# Designing a nanobody against a bacterial DNA binding domain

The target is a bacterial protein annotated as containing a methylated-DNA-[protein]-cysteine S-methyltransferase DNA binding domain. The binder is a nanobody (VHH) of 126 residues.

Target sequence: MQPFTRAVIEQIKSIPPGKVMTYGGVAAAAGSPRAARQVVRILHSMSAKYELPWHRVVNAKGEIALHDDESRFLQQSLLEDEGVEIGIGGRIDLAVYGI

Starting nanobody sequence: QVQLVESGGGLVQPGGSLRLSCAASGSIADLGIYGWYRQAPGKQRELVAHINSNGNTNYADSVKGRFTISRDNAKNTVYLQMNSLKPEDTAVYYCNEIEISGGSDDLSYGRLTRSWGQGTQVTVSS

Co-folded model of the target and the binder:
């Protein structure tokens, strides 16, 4: 496993319940601040294998950016179960819930 | 870990109805997100419906208006009421539960895990 991929996986595992990170924030914490698209690829390919809390990663606007209804419903439901408020338009207040 | 047992499948004529049940046992079953999935021969498993802990629901477009997912937390049971059944609904139906289960160390805030039942066959045929 490449070092960046391992760092991304470990960073995502460390997001506490009730908090979120942005894709860019994960990339920066993993050592490559411009690699947000690679974080998306890692989540897509690795989340099932490592049972990652992918629901805790959102876009820079605090939005659930997934395109399919199933994944959006699941992400919203999992975050709400952790006490995250999802506002109108599917937005999460990153000042309150972001890390 | 939640254990899931489906029942209620069978053979039914087009236009008929069936009610599937998913009995959940083991862990804290009423805190999870439950769903029904189905798999026809030679096809990928697909979502039918979800219900979350708040009772909010989500349905695949192909079943909207015909199927209703519900839960009875007192019985730890999730239901799928299937009305106006079509031959295209023929599949094995699986109950699924999604939860965050506890991790083994302080740096892990749990794992996103899925539990699956064994499946129940629904056949819609004249």
């Amino acid at each position: 496993m490449q070092p960046f991929t391992r760092a991304v996986i470990e960073q995502i595992k460390s997001i506490p319940p009730g908090k979120v990170m942005t894709y860019g924030g994960v990339a920066a914490a993993a050592g490559s601040p411009r690699a947000a698209r690679q974080v998306v690829r890692i989540l897509h390919s690795m989340s099932a294998k490592y049972e990652l809390p992918w629901h805790r990663v959102v876009n820079a606007k605090g939005e659930i950016a997934l395109h399919d209804d199933e994944s959006r419903f699941l992400q919203q439901s999992l975050l709400e179960d952790e006490g995250v408020e999802i506002g109108i338009g599917g937005r999460i207040d990153l000042a309150v819930y972001g890390i | 870990q939640v254990q899931l047992v489906e029942s209620g499948g069978g053979l039914v004529q087009p236009g008929g109805s069936l009610r599937l049940s998913c009995a959940a046992s083991g862990s804290i079953a009423d805190l999870g997100i439950y769903g029904w999935y189905r798999q026809a021969p030679g096809k990928q498993r697909e979502l039918v419906a979800h219900i979350n802990s708040n009772g909010n629901t989500n349905y695949a477009d192909s079943v909207k208006g015909r199927f209703t997912i519900s839960r009875d937390n007192a019985k730890n049971t999730v239901y799928l009421q299937m009305n106006s059944l079509k031959p295209e609904d023929t599949a094995v139906y699986y109950c699924n539960e999604i939860e965050i289960s506890g991790g083994s160390d302080d740096l892990s805030y749990g794992r996103l895990t899925r539990s699956w039942g064994q499946g129940t066959q629904v056949t819609v045929s004249s």

Numbering runs sequentially along each chain, without an antibody numbering scheme.

The site on the target is mostly helical. Along one stretch, hydrophobic F73, L74 and L78 lie among polar S77 and acidic residues such as D69, E70 and D81. The site also takes in the segments from E51 to R56 and from K13 to P17, each part loop and part helix.

The starting nanobody meets the helical stretch with I33 in CDR1, H50, N52, S53 and N58 in CDR2, I98 in CDR3, and framework residues Y37 and L47. CDR3 also reaches the other segments, where its R111 forms a salt bridge with target E51.

Each variant is made from the best design so far and compared with it. All structures and outcomes here come from computer predictions, and none has been measured in an experiment.

## N52E

With N52E in CDR2, predicted affinity is much lower. The original asparagine rests against target F73 and hydrogen bonds to target S77, whereas the glutamate variant cannot be placed reliably on the target. Glutamate is longer and cannot donate a side-chain hydrogen bond, so it may fail to reproduce that fit. Its negative charge may also suit this acidic helix poorly.

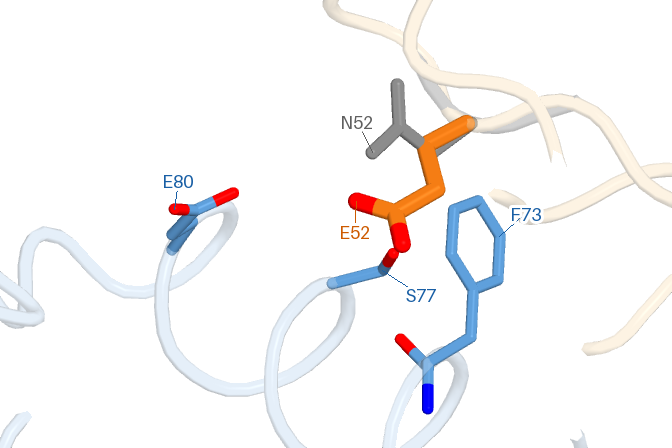
N52E overlaid on the earlier design's pose, with the old side chain gray, the new one orange and target F73, S77 and E80 blue. Here and below, any dashes link polar atoms that lie close in one sampled model; the description keeps to bonds found in a majority of the models.

## S53Y

The neighbouring CDR2 mutation, S53Y, is expected to give a much weaker binder. Serine hydrogen bonds to target D81, and with tyrosine the arrangement of the complex becomes uncertain. Both side chains carry a hydroxyl, but tyrosine holds it at the far end of a ring, probably too far out to serve the same partner.

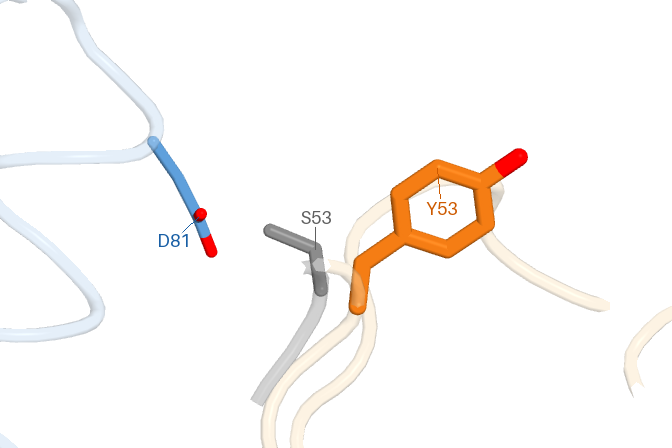
The binder's S53Y mutation beside target D81.

## T113S

T113S, in CDR3, lowers predicted affinity. Threonine and serine each only graze target E51, so the contacts do not explain the loss. One possibility is that threonine's branched side chain helps hold the loop in shape.

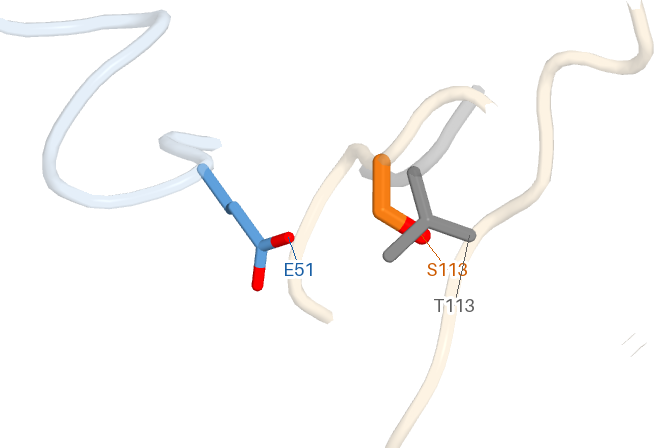
T113S in the binder, shown with target E51.

## Y109M

Predicted affinity is far lower for Y109M in CDR3. The tyrosine lies across target S14, I15, P16 and P17, while methionine yields no dependable model of the complex. Aromatic rings pair well with proline rings, and a narrow, flexible methionine probably cannot replace that flat surface.

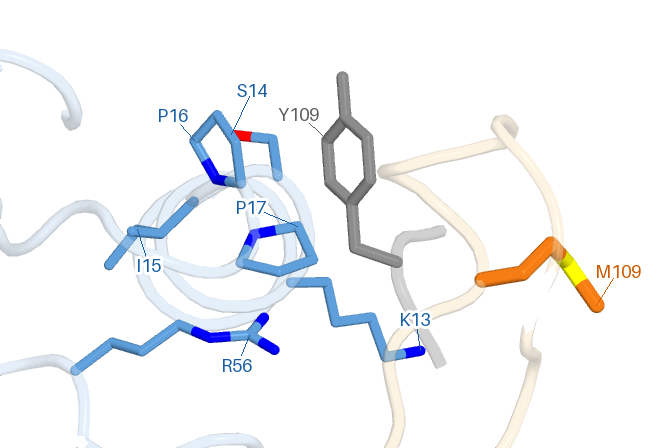
Y109M with target K13, S14, I15, P16, P17 and R56.

## L112A

The CDR3 variant L112A is expected to be a much weaker binder. Leucine nestles against target W54 and L78, and its backbone hydrogen bonds to the backbone of target E51. With alanine, the binding mode is unresolved. Alanine has the same backbone groups, so the likelier cause is the missing hydrophobic bulk between two parts of the site.

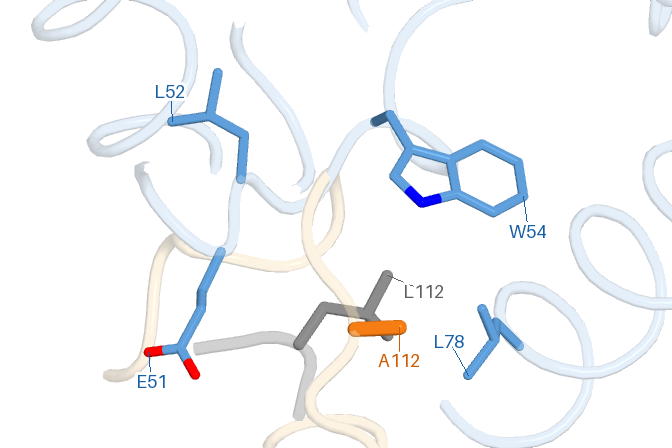
L112A laid onto the earlier design's pose, with target E51, L52, W54 and L78.

## S108F

For S108F, also in CDR3, predicted affinity is lower. Serine makes only marginal contact with target K13, and phenylalanine sits more fully against it. Added contact is therefore no guarantee of improvement. The ring may be too exposed here or may disturb the loop, though the contacts establish neither.

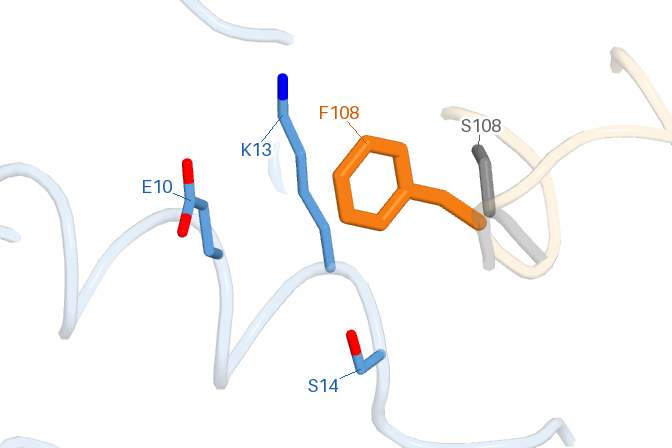
S108F alongside target E10, K13 and S14.

## I100Y

Introducing I100Y into CDR3 sharply lowers predicted affinity. Isoleucine contacts target H55, and tyrosine extends this to target P53 and R56. Meanwhile, binder Y109 loses its contacts with target I15, P16 and P17. The larger residue appears to shift the loop, gaining local contact at the expense of another part of the interface.

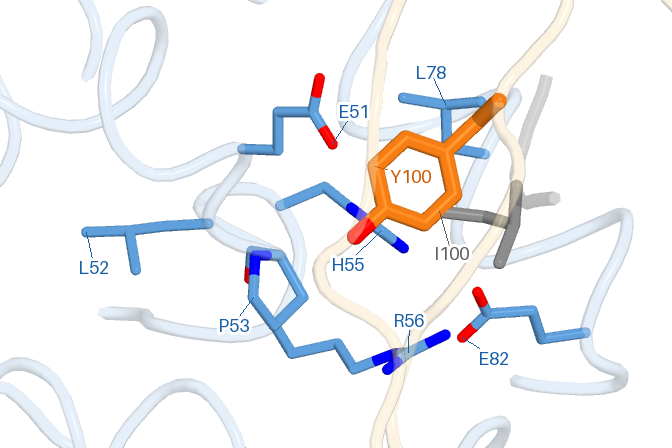
I100Y among target residues including P53, H55 and R56.

## N58Y

The CDR2 variant N58Y is expected to be a stronger binder. Asparagine contacts only target F73, whereas tyrosine spreads across target D69, E70 and F73. Binder H50 also gains a hydrogen bond to target E70. The broad ring plausibly covers this part of the helix better and helps settle the surrounding residues. N58Y is carried forward in the best design so far.

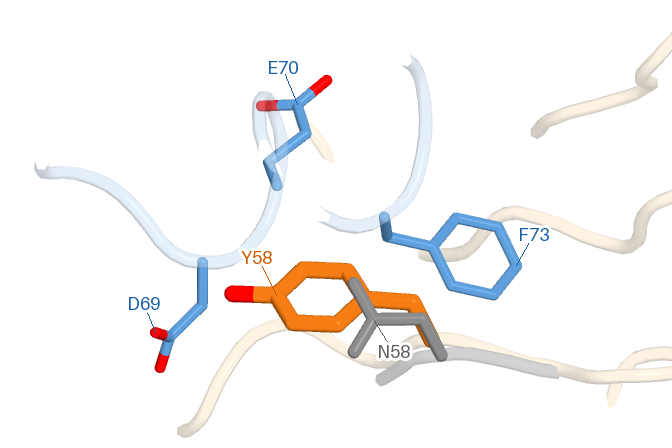
N58Y with target D69, E70 and F73.

## S101Y

Adding S101Y in CDR3 makes predicted affinity much lower. Serine has no persistent contact with the target, yet the tyrosine variant lacks a trustworthy bound structure. No direct contact accounts for this, although a bulky ring might crowd the loop or change its course.

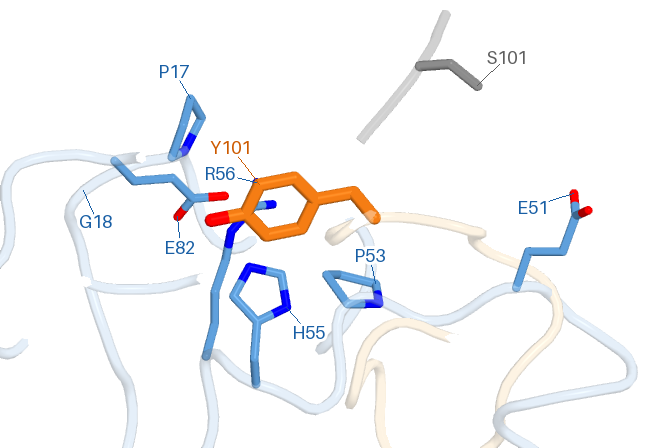
S101Y superposed on the earlier design's pose, with target residues including P17, P53, H55 and R56.

## E99R

With E99R in CDR3, predicted affinity is higher. Glutamate has no consistent target contact, and arginine only brushes target L78. The clearer change is in CDR1, where binder L31 now meets target D81 and the backbone of binder G32 hydrogen bonds to it.

The benefit may therefore be indirect, through the positioning of CDR1. Reversing a negative charge may also help near an acidic surface, although no salt bridge from the arginine to the target appears. The best design so far now carries both N58Y and E99R.

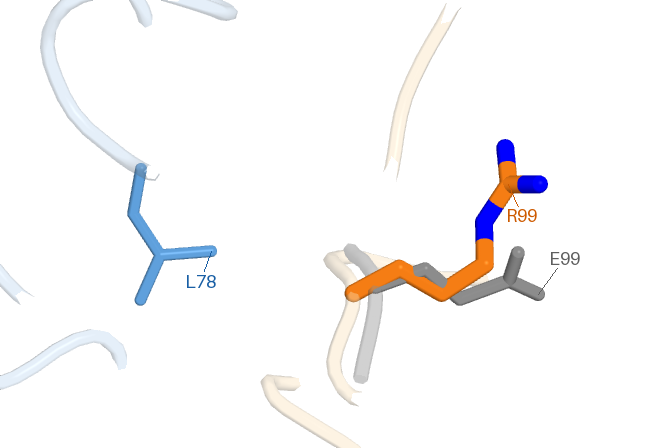
The binder's E99R mutation with target L78.

## N52I

N52I in CDR2 is predicted to give a far weaker binder. In place of asparagine's contact with target F73 and hydrogen bond to target S77, there is no convincing docked arrangement. Isoleucine is uncharged, so repulsion cannot explain both this result and N52E. Together they suggest a need for asparagine's compact shape and hydrogen bonding geometry.

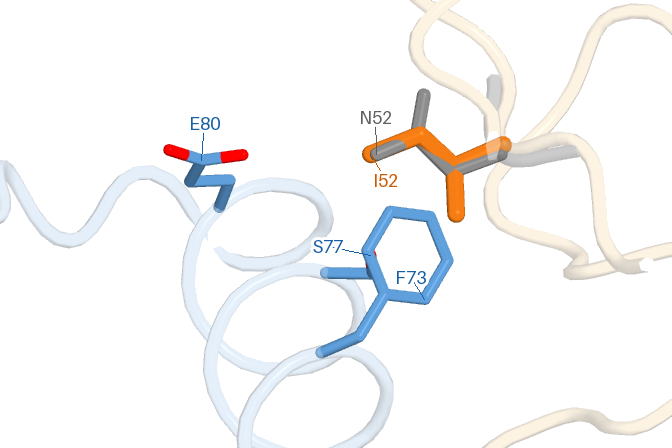
N52I overlaid on the earlier design's pose, near target F73, S77 and E80.

## Y58T

Predicted affinity is much lower after Y58T in CDR2. Threonine keeps the contact with target F73 but gives up those with target D69 and E70, and binder H50 loses its hydrogen bond to target E70. This reverses the gains of N58Y, supporting the idea that they depend on the ring's reach.

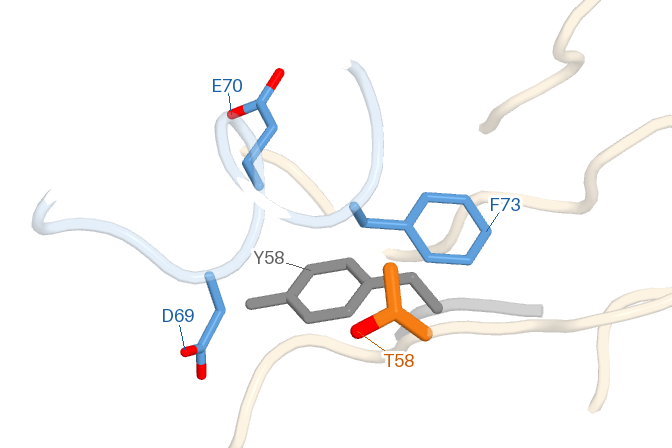
Y58T beside target D69, E70 and F73.

## G32H

The CDR1 mutation G32H is expected to weaken binding greatly. Glycine's backbone hydrogen bond to target D81 gives way to a glancing contact from histidine. Binder T113 moves into fuller contact with target E51, which evidently does not compensate. Having no side chain, glycine may permit a close approach or a backbone shape that histidine cannot.

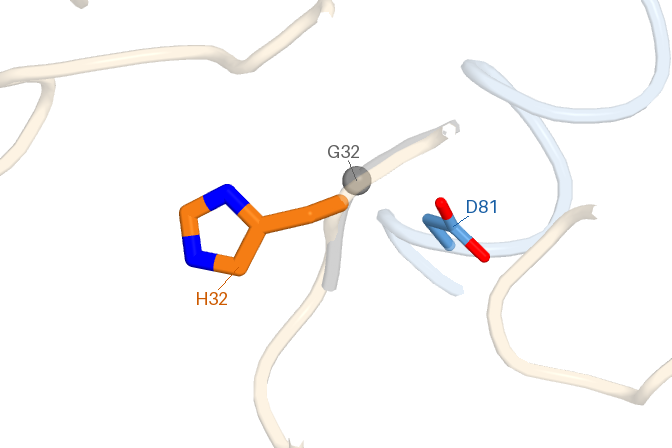
G32H in the binder, shown with target D81.

## Y58G

Y58G, in CDR2, gives far lower predicted affinity. It removes the side chain that covers target D69, E70 and F73, and the nanobody no longer has a well-defined position on the target. Added flexibility may contribute, but asparagine, threonine and glycine all fall short of tyrosine, which points to the missing ring as the shared cause.

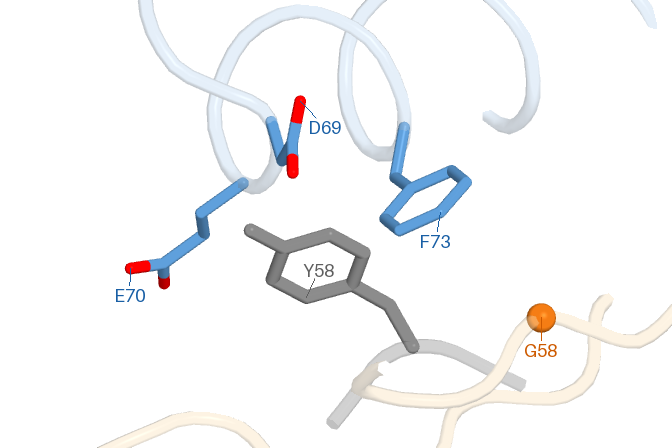
Y58G with target D69, E70 and F73.

## T57A

T57A in CDR2 leaves predicted affinity about the same. Both threonine and alanine merely skim target F73, suggesting that threonine's hydroxyl and branch contribute little, even right beside binder Y58. The best design so far keeps T57.

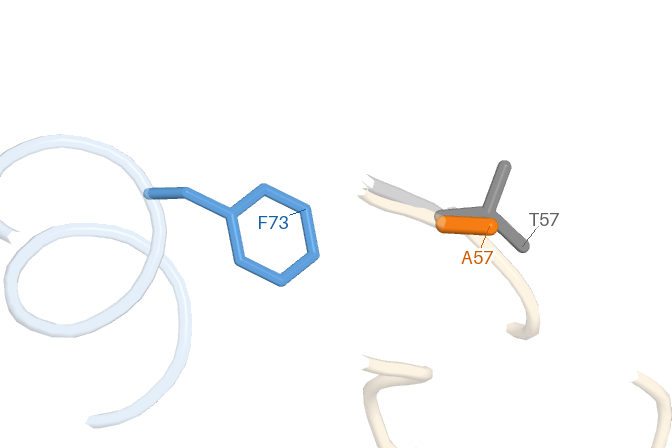
The binder's T57A mutation near target F73.

## I33V

The CDR1 variant I33V is expected to bind about as well as the best design so far. Isoleucine at this stage contacts target L74, S77 and L78. Valine keeps L74 and L78, while binder N56 gains contact with target F73. Retaining the hydrophobic contacts may be enough, or the new contact may offset a small loss. The mutation is not carried forward.

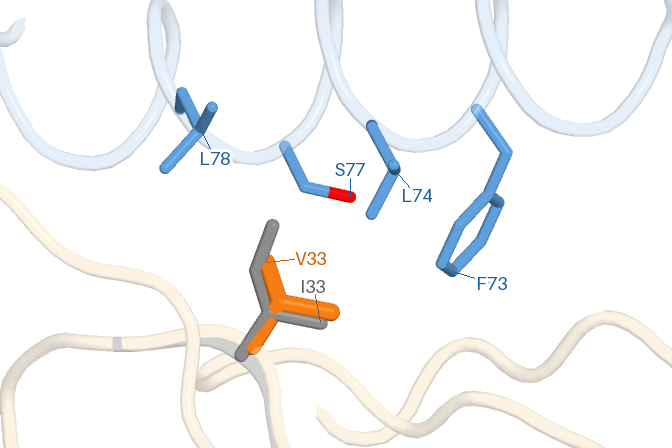
I33V with target F73, L74, S77 and L78.

## I100L

With I100L in CDR3, predicted affinity is much lower. Isoleucine's contact with target H55 is replaced by faint contacts with target R56 and E82. Leucine is the same size as isoleucine but branches farther from the backbone. Taken with I100Y, this suggests that the position depends on a particular shape, which hydrophobicity alone does not supply.

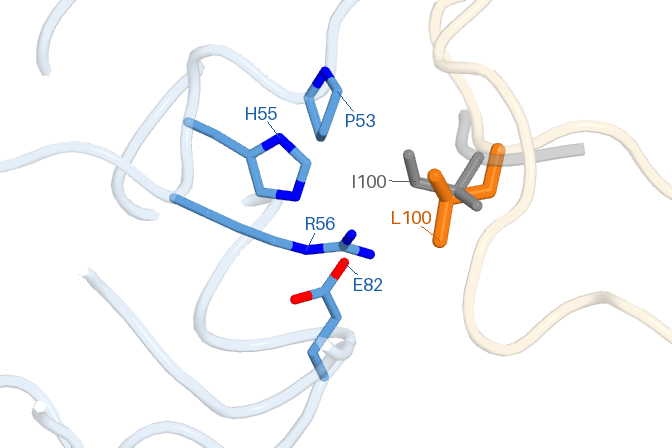
I100L among target P53, H55, R56 and E82.

## L31Y

Predicted affinity is essentially unchanged by L31Y in CDR1. Leucine and tyrosine both lie against target D81, and the added hydroxyl forms no hydrogen bond with the target. The position seems to accommodate either large side chain. The best design so far keeps L31.

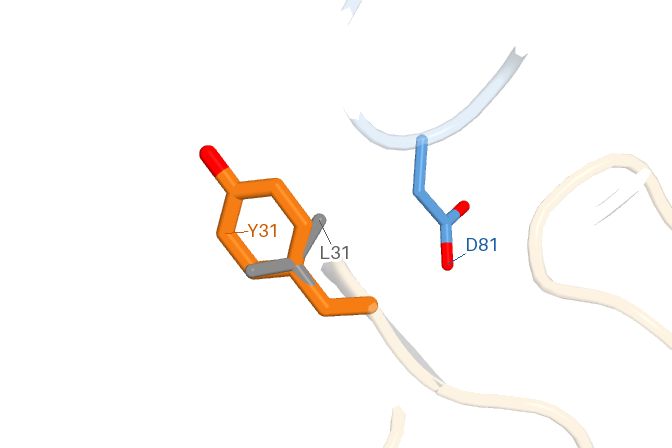
L31Y in the binder, beside target D81.

## The resulting design

The best design overall combines N58Y and E99R. It is expected to be a much stronger binder than the starting nanobody, and its interface is modelled with confidence.

Final nanobody sequence: QVQLVESGGGLVQPGGSLRLSCAASGSIADLGIYGWYRQAPGKQRELVAHINSNGNTYYADSVKGRFTISRDNAKNTVYLQMNSLKPEDTAVYYCNEIRISGGSDDLSYGRLTRSWGQGTQVTVSS

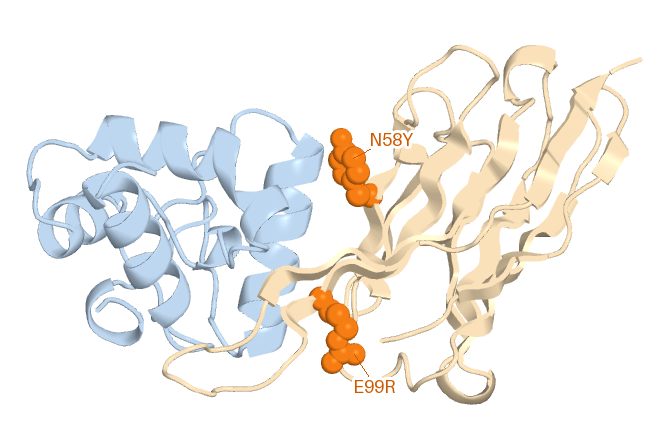
The whole final complex, with the target pale blue, the binder pale orange and the side chains changed by N58Y and E99R as orange spheres.

## What this target wants from a binder

Along the target's helical stretch, the predictions favor broad coverage combined with short polar contacts. Tyrosine at binder position 58 covers target D69, E70 and F73, while compact binder N52 and S53 hydrogen bond to target S77 and D81, respectively. Glycine at binder position 32 offers its backbone to target D81, and arginine is preferred to glutamate at binder position 99, perhaps because it helps position CDR1.

In CDR3, the predictions favor specific hydrophobic shapes: isoleucine at 100 against target H55, a tyrosine ring at 109 over target P16 and P17, and leucine at 112 against target W54 and L78. Binder Y37, L47, H50, I98 and R111 also form part of the interface, but no variant tests them.

The binder tolerates L31Y, I33V and T57A individually, without predicted gain. The predictions argue against adding aromatic bulk at binder positions 32, 53, 100, 101 or 108, shrinking Y58 or L112, or replacing N52 or the ring of Y109. Even conservative changes deserve caution in CDR3, where T113S lowers predicted affinity and I100L lowers it greatly.